A tyrosine on a strand marks this site on the DUF3558 domain-containing protein from Tessaracoccus antarcticus, with serines nearby and a partly hydrophobic helix alongside. The binder is a 67-residue minibinder that meets the site with its second and third helices. Every structure and every verdict on binding here is computed, not measured.

Target sequence: MLAAFTLASCTMTGNGVLPSPSPPETPISSPVDPPSPSAGEPTDDVFVPEDFDWGEFPPKSFENLKDLADPVFPETVLTYTLESSSPSSSLSIGSYVDPAAVATMQASVYSSPFIYKTIVEGLVGPEYHGRPVCGRPESSPEQVTCVMIGQLGVLSVVTPAPLPIEDVATFTEAIYDLL

Starting binder: SVEKVKRFFEKFKKKSKSKKVKILRRMIQEVEQGGGSFYFEDPDLNEDFSMEEMKELAILMAEDLNQ

Backbone model:
């Protein structure tokens, strides 16, 4: 039959069989390869040095911090132009592009200052570059994240492709001052 | 759905502080990367959320951790 081999292909088979492999032990369980970012070591805070200067947290009312409530993304920041925005009462996102440099920045404004430490604790090598704290997300170490806290929110800027940290920090300060 | 967010948040509130931080960190990663499904070590926390649901949960979880 089809070969003495048969087949098995059989018919469709393959038979057809049974593939049970599926879902069950599926991914759902497996991907729990813990994204626990660095838990590889002892604690869940392994990337932030013990003597890291958090400043005053949560920030108290002081006049020289932006409040970051109801952010309106500026059309232009430095050489970047706003390509799209997704406003939200919880987290507004603006995507910026510089077509001459073939570069993109994603700005996210969270409506709570309390998310600041969690964002910074997810970075490898967090350190101040001017006012922003910048580092590389553990989950995507080719990216750069820079973060600035406000009275009522947090600005986080992430690059989807590698850019120098100083460029990201400069963009972050520029958009922060315009928000 | 509102019920899905509420059910997840109720489970989150029962976790230890260390685990809450890890859960929130993963939610932030998914939101900033545009992901649609949330997966974590504990399978009872796995869920499919819209972007808007994840944004809301990130804020709720951050506020809970500050208490």

The first design is Arg25Leu/Gln33Asn, in helix 2 of the binder. Arg25 rests against target Glu121 and Gly122, while Gln33 hydrogen-bonds to target Ser140. Carrying both mutations, the binder is predicted to interact far more strongly than the starting design. The pose shifts: Leu25 lies against target Thr118 and Gly122, and Asn33 has no lasting partner. Binder Leu24 gains target Ile115 and binder Ile28 gains target Tyr110, although binder Glu32 loses its bond to Ser156. Better hydrophobic packing may explain the gain, but neither mutation can be credited alone. This design becomes the incumbent, on which the next mutations are made.

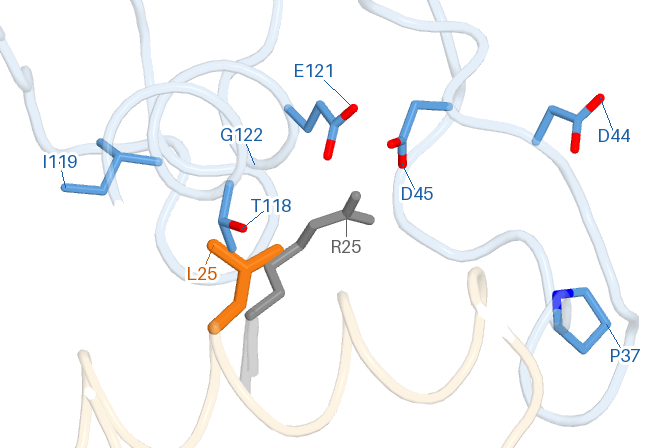
Arg25Leu, with the old side chain in gray, the new one in orange and target residues, including Thr118, Glu121 and Gly122, in blue. The close-ups each come from a single predicted structure, whose polar contacts are dashed; the text counts only contacts that most of the models share.

Glu63Asp shortens a helix 3 side chain that hydrogen-bonds to target Ser112 and touches Phe114. Introduced into the incumbent, it produces a loss in predicted binding. Asp63 bonds to target Ser90 instead, the binder shifts, and its Leu24, Leu25 and Lys55 all give up contacts. The original arrangement probably needs glutamate's reach.

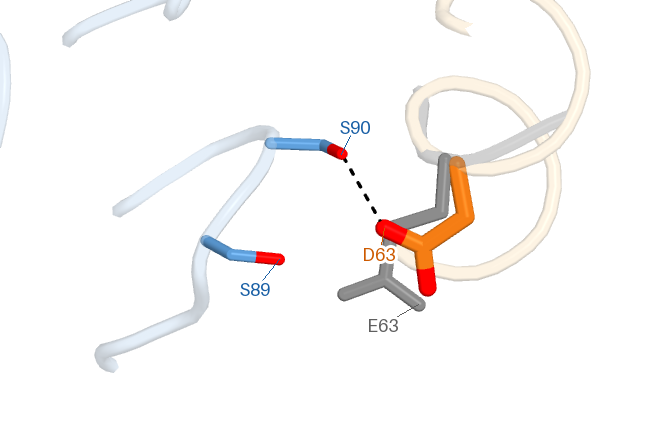
Glu63Asp near target Ser89 and Ser90, with the old binder laid onto the new pose.

Leu24His replaces a helix 2 leucine that sits against target Ile115 and Thr118. When it is introduced, modelled binding declines sharply. No reliable pose emerges, but a polar ring is plausibly a poor substitute for leucine beside these methyl-bearing side chains.

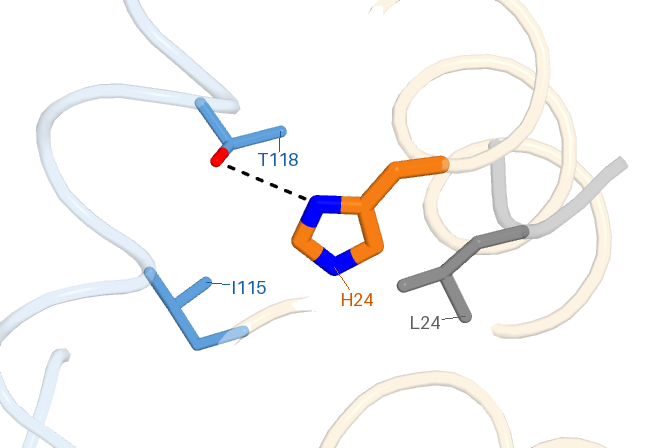
Leu24His beside target Ile115 and Thr118.

Ile59Pro alters a helix 3 residue that contacts target Ser90, Tyr110, Ser111 and Ser112. With this mutation, the binder's predicted interaction is far weaker than the incumbent's. Pro59 retains only Ser90, and hydrogen bonds gained by binder Gln29 and Glu32 do not compensate. Proline likely both removes packing and strains the helix.

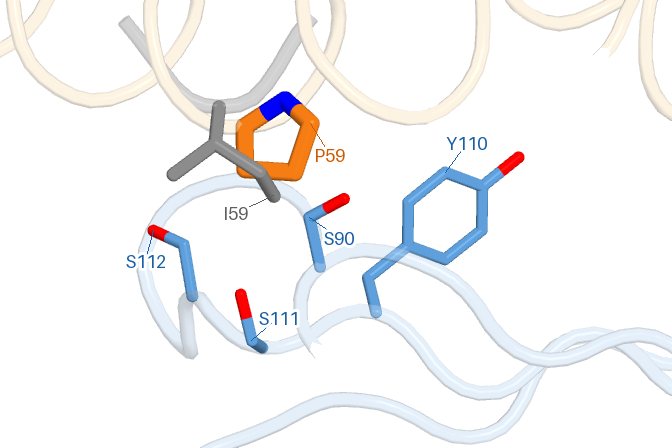
Ile59Pro with target Ser90, Tyr110, Ser111 and Ser112.

Val21Met lengthens a helix 2 residue that only grazes target Thr118 and Glu121. In the incumbent, it produces a loss in computed binding. Met21 settles against both residues, and some contacts form elsewhere, but binder Leu24 leaves Ile115 and binder Lys55 leaves Ser88. A longer side chain at this edge may disturb more useful packing.

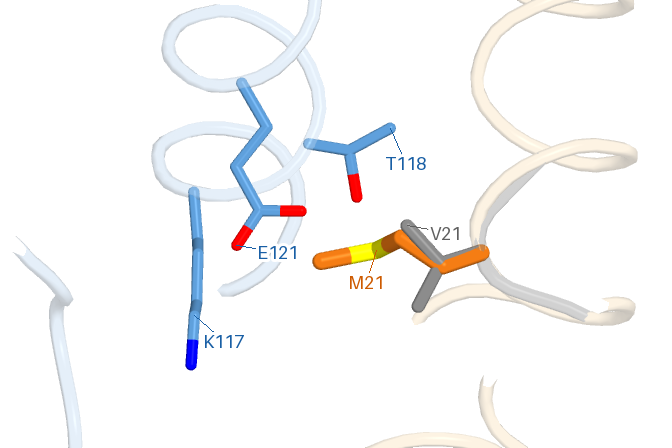
Val21Met near target Lys117, Thr118 and Glu121, with the old binder laid onto the new pose.

Glu32Leu/Leu65Tyr changes both interface helices. Binder Glu32 hydrogen-bonds to target Ser108 and Tyr110 and, through its backbone, to Gln106; binder Leu65 just brushes Thr118. When the pair is introduced, predicted binding falls steeply. In a shifted pose, Leu32 keeps the backbone bond and leans on target Ile93 and Gln106, while Tyr65 bonds to target Glu121. Depriving the target's hydroxyls of a carboxylate is a likely cause, though the tyrosine may contribute.

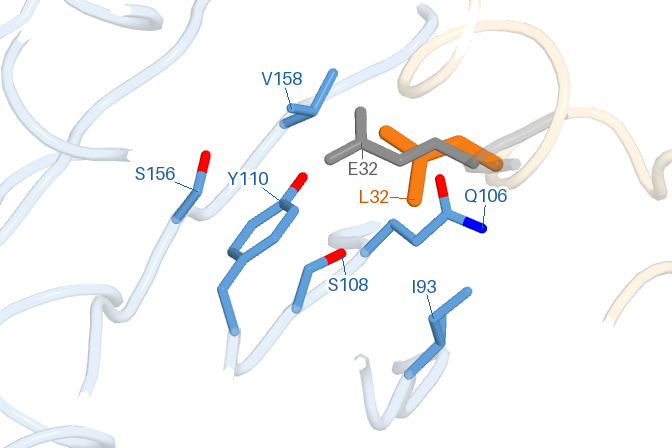
Glu32Leu among target residues including Ile93, Gln106, Ser108 and Tyr110.

Val21Ile returns to the valine at the fringe of target Thr118 and Glu121. Carrying it, the binder about matches the incumbent in predicted binding, and the mutation is not kept. Ile21 touches the same residues just as lightly. Being branched like valine, it may avoid the rearrangement seen with methionine.

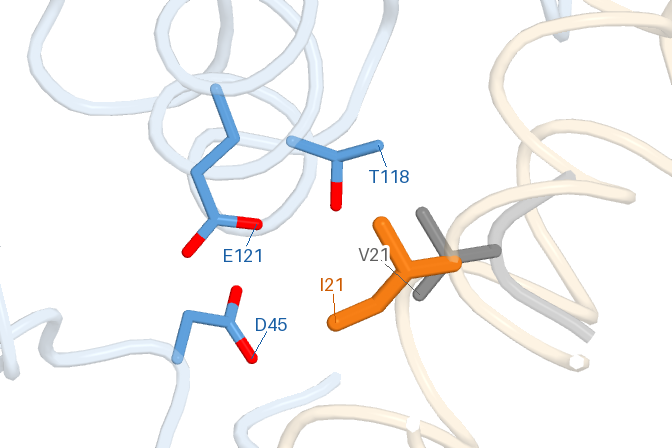
Val21Ile near target Asp45, Thr118 and Glu121.

Ile28Val trims a helix 2 side chain lodged against target Tyr110 and Ile115. Placed in the incumbent, it produces a large loss in modelled binding. Val28 reaches Tyr110 but not Ile115, and binder Glu63 loses Phe114, although binder Gln29 gains a bond to Ser139. Isoleucine's extra carbon seems necessary to bridge the target's strand and helix.

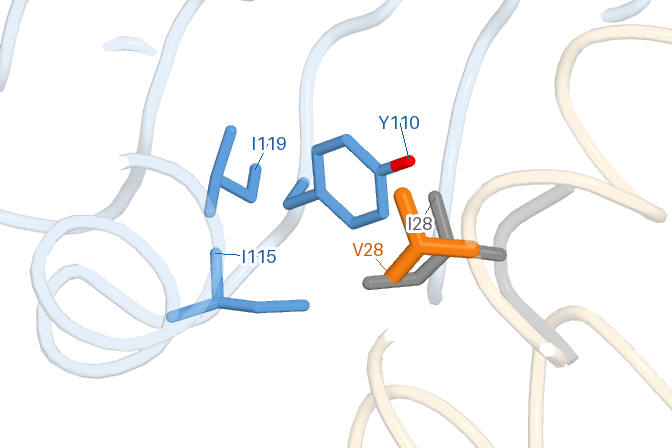
Ile28Val with target Tyr110, Ile115 and Ile119.

Leu25Arg/Glu32Arg puts arginines in place of the leucine on target Thr118 and Gly122 and the glutamate bonded to target Gln106, Ser108 and Tyr110. When both are introduced, predicted binding declines greatly, and the binder cannot be placed with confidence. Arg25 was compatible with the starting pose, which casts suspicion on the charge reversal at position 32, but the effects are not separated.

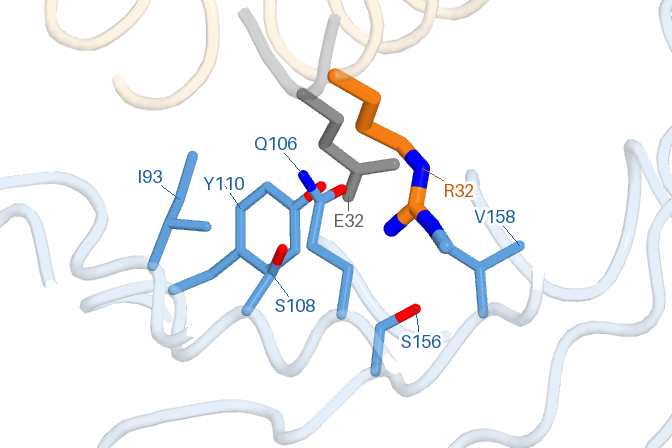
Glu32Arg among target residues including Gln106, Ser108, Tyr110 and Ser156.

Gln29Ser shrinks a helix 2 residue that skims target Ser139 and Ser140. Carrying it, the binder forms a stronger predicted interaction than the incumbent. Ser29 is just as peripheral, but binder Asn33 now hydrogen-bonds to target Gln143, while binder Ile28 and Lys55 lose their packing against Tyr110 and Ser88, respectively. The smaller residue may let the helix settle differently against this loop. Ser29 joins Leu25 and Asn33 in the incumbent.

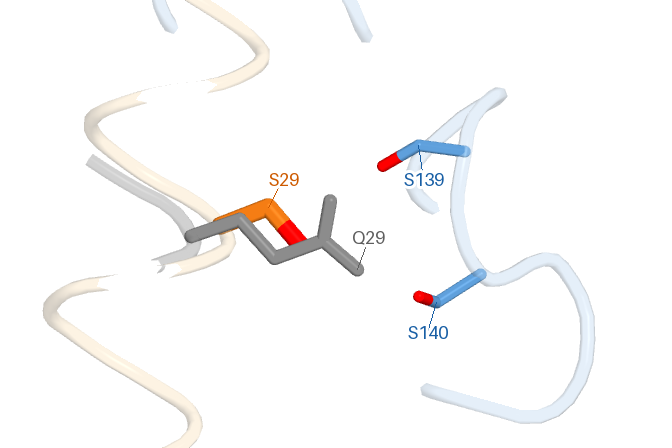
Gln29Ser beside target Ser139 and Ser140.

Glu32Trp/Lys55Trp exchanges charged residues for large aromatics. Binder Glu32 now bonds to target Gln106, Tyr110 and Ser156. Lys55, in helix 3, bonds to target Ser86 and the Leu91 backbone while lying along Leu91 and Ile93. Introduced together, the tryptophans produce a large loss in predicted binding and leave no dependable pose. Crowding and lost hydrogen bonds are plausible at either position.

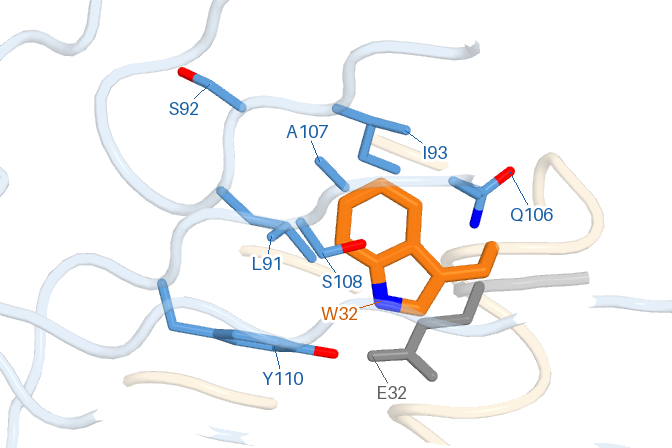
Glu32Trp laid onto the earlier design's pose, near target Leu91, Ile93, Gln106 and Tyr110.

Leu25Met/Glu63Ser replaces the leucine against target Thr118 and Gly122 and the glutamate that engages target Ser112 and Phe114. When the pair enters the incumbent, computed binding drops sharply. There is no trustworthy pose to inspect. Serine may, like aspartate, be too short at position 63, but methionine could share the blame.

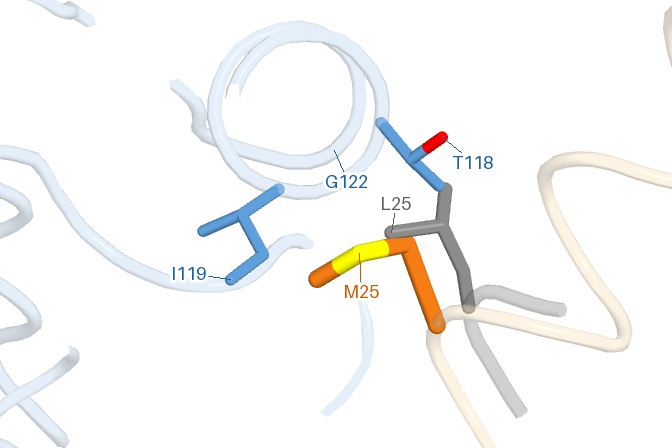
Leu25Met with target Thr118, Ile119 and Gly122.

Glu63Phe changes only that glutamate, the partner of target Ser112 and Phe114. With it, the binder's modelled interaction is much weaker than the incumbent's. Phe63 finds no stable contact, even with an aromatic neighbor available, though binder Ile28 regains Tyr110. The position appears to need hydrogen bonding as well as length.

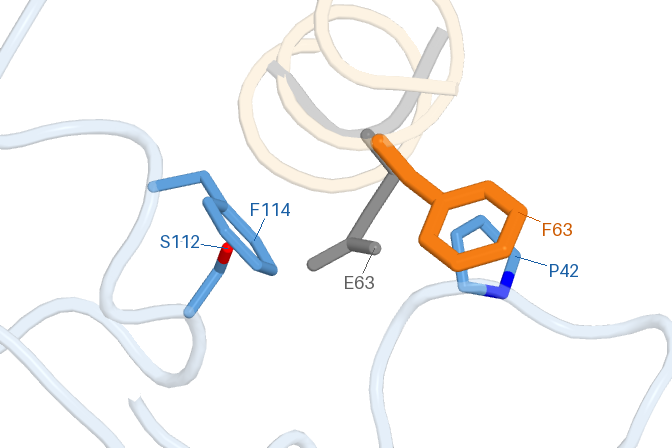
Glu63Phe near target Pro42, Ser112 and Phe114.

Phe49Leu alters a binder loop residue that has no persistent contact with the target. Introduced into the incumbent, it produces a gain in predicted binding and is kept. Leu49 also stays clear of the target, and binder Glu52 loses a hydrogen bond to target Ser88. The contacts do not explain this gain.

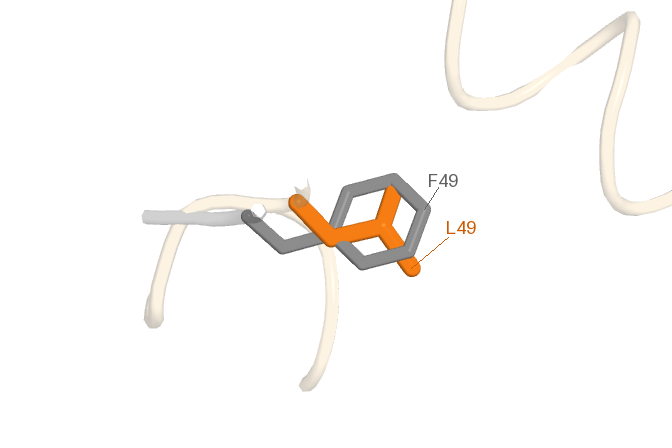
Phe49Leu, with no target residue close enough to be drawn.

Ala62Met enlarges a helix 3 residue that sits against target Ile115. When it is introduced, predicted binding declines steeply, with no convincing pose. Alanine probably fills a gap too narrow for methionine.

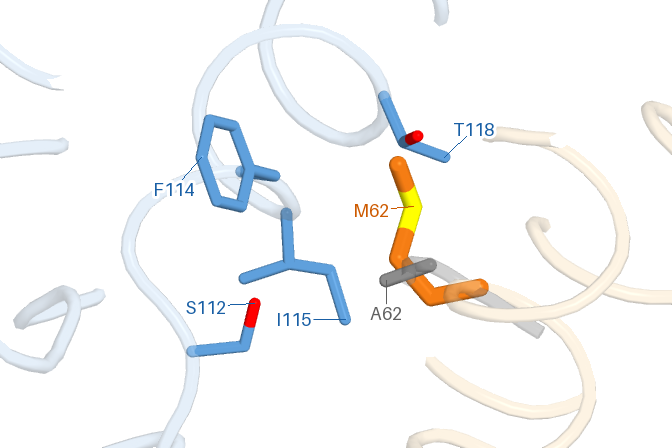
Ala62Met with target Ser112, Phe114, Ile115 and Thr118.

The best design overall carries Arg25Leu/Gln29Ser/Gln33Asn/Phe49Leu. Its interface is modelled with confidence, and its predicted binding is far better than that of the start.

Final binder: SVEKVKRFFEKFKKKSKSKKVKILLRMISEVENGGGSFYFEDPDLNEDLSMEEMKELAILMAEDLNQ

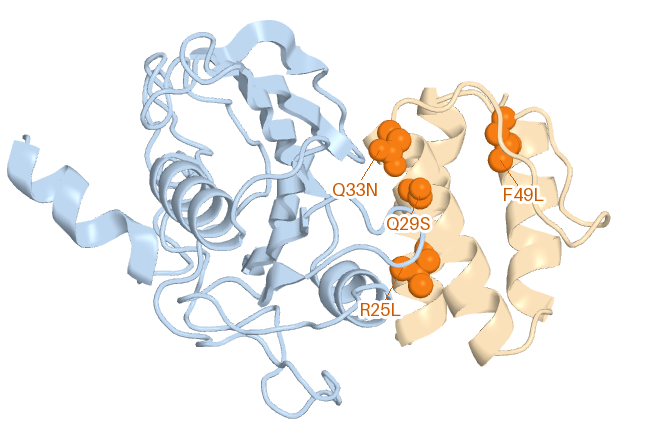
The final complex, with the target in pale blue, the binder in pale orange and the side chains that differ from the start as orange spheres.

The predictions favor closely fitted aliphatic side chains along the target helix: binder Leu24 on Ile115 and Thr118, Leu25 on Thr118 and Gly122, and both Ile28 and the small Ala62 on Ile115. Binder Ile59 extends this packing over target Tyr110 and the nearby serines. Binder Val31 touches target Leu91 and binder Asn66 touches target Phe52 and Phe114, but neither position is tested.

For the target's hydroxyls, they favor long polar partners: binder Glu32 for Tyr110 and Ser156, Glu63 for Ser112, and Lys55 for Ser86 and the Leu91 backbone. At the binder's margins, they prefer valine or isoleucine at 21, serine at 29 alongside Asn33, and leucine at 49. The evidence for positions 25, 32, 33 and 55 comes only from paired mutations. The predictions argue against shortening Ile28 or Glu63, placing histidine at 24, methionine at 21 or 62, or proline at 59, and trading the polar anchors for hydrophobic bulk.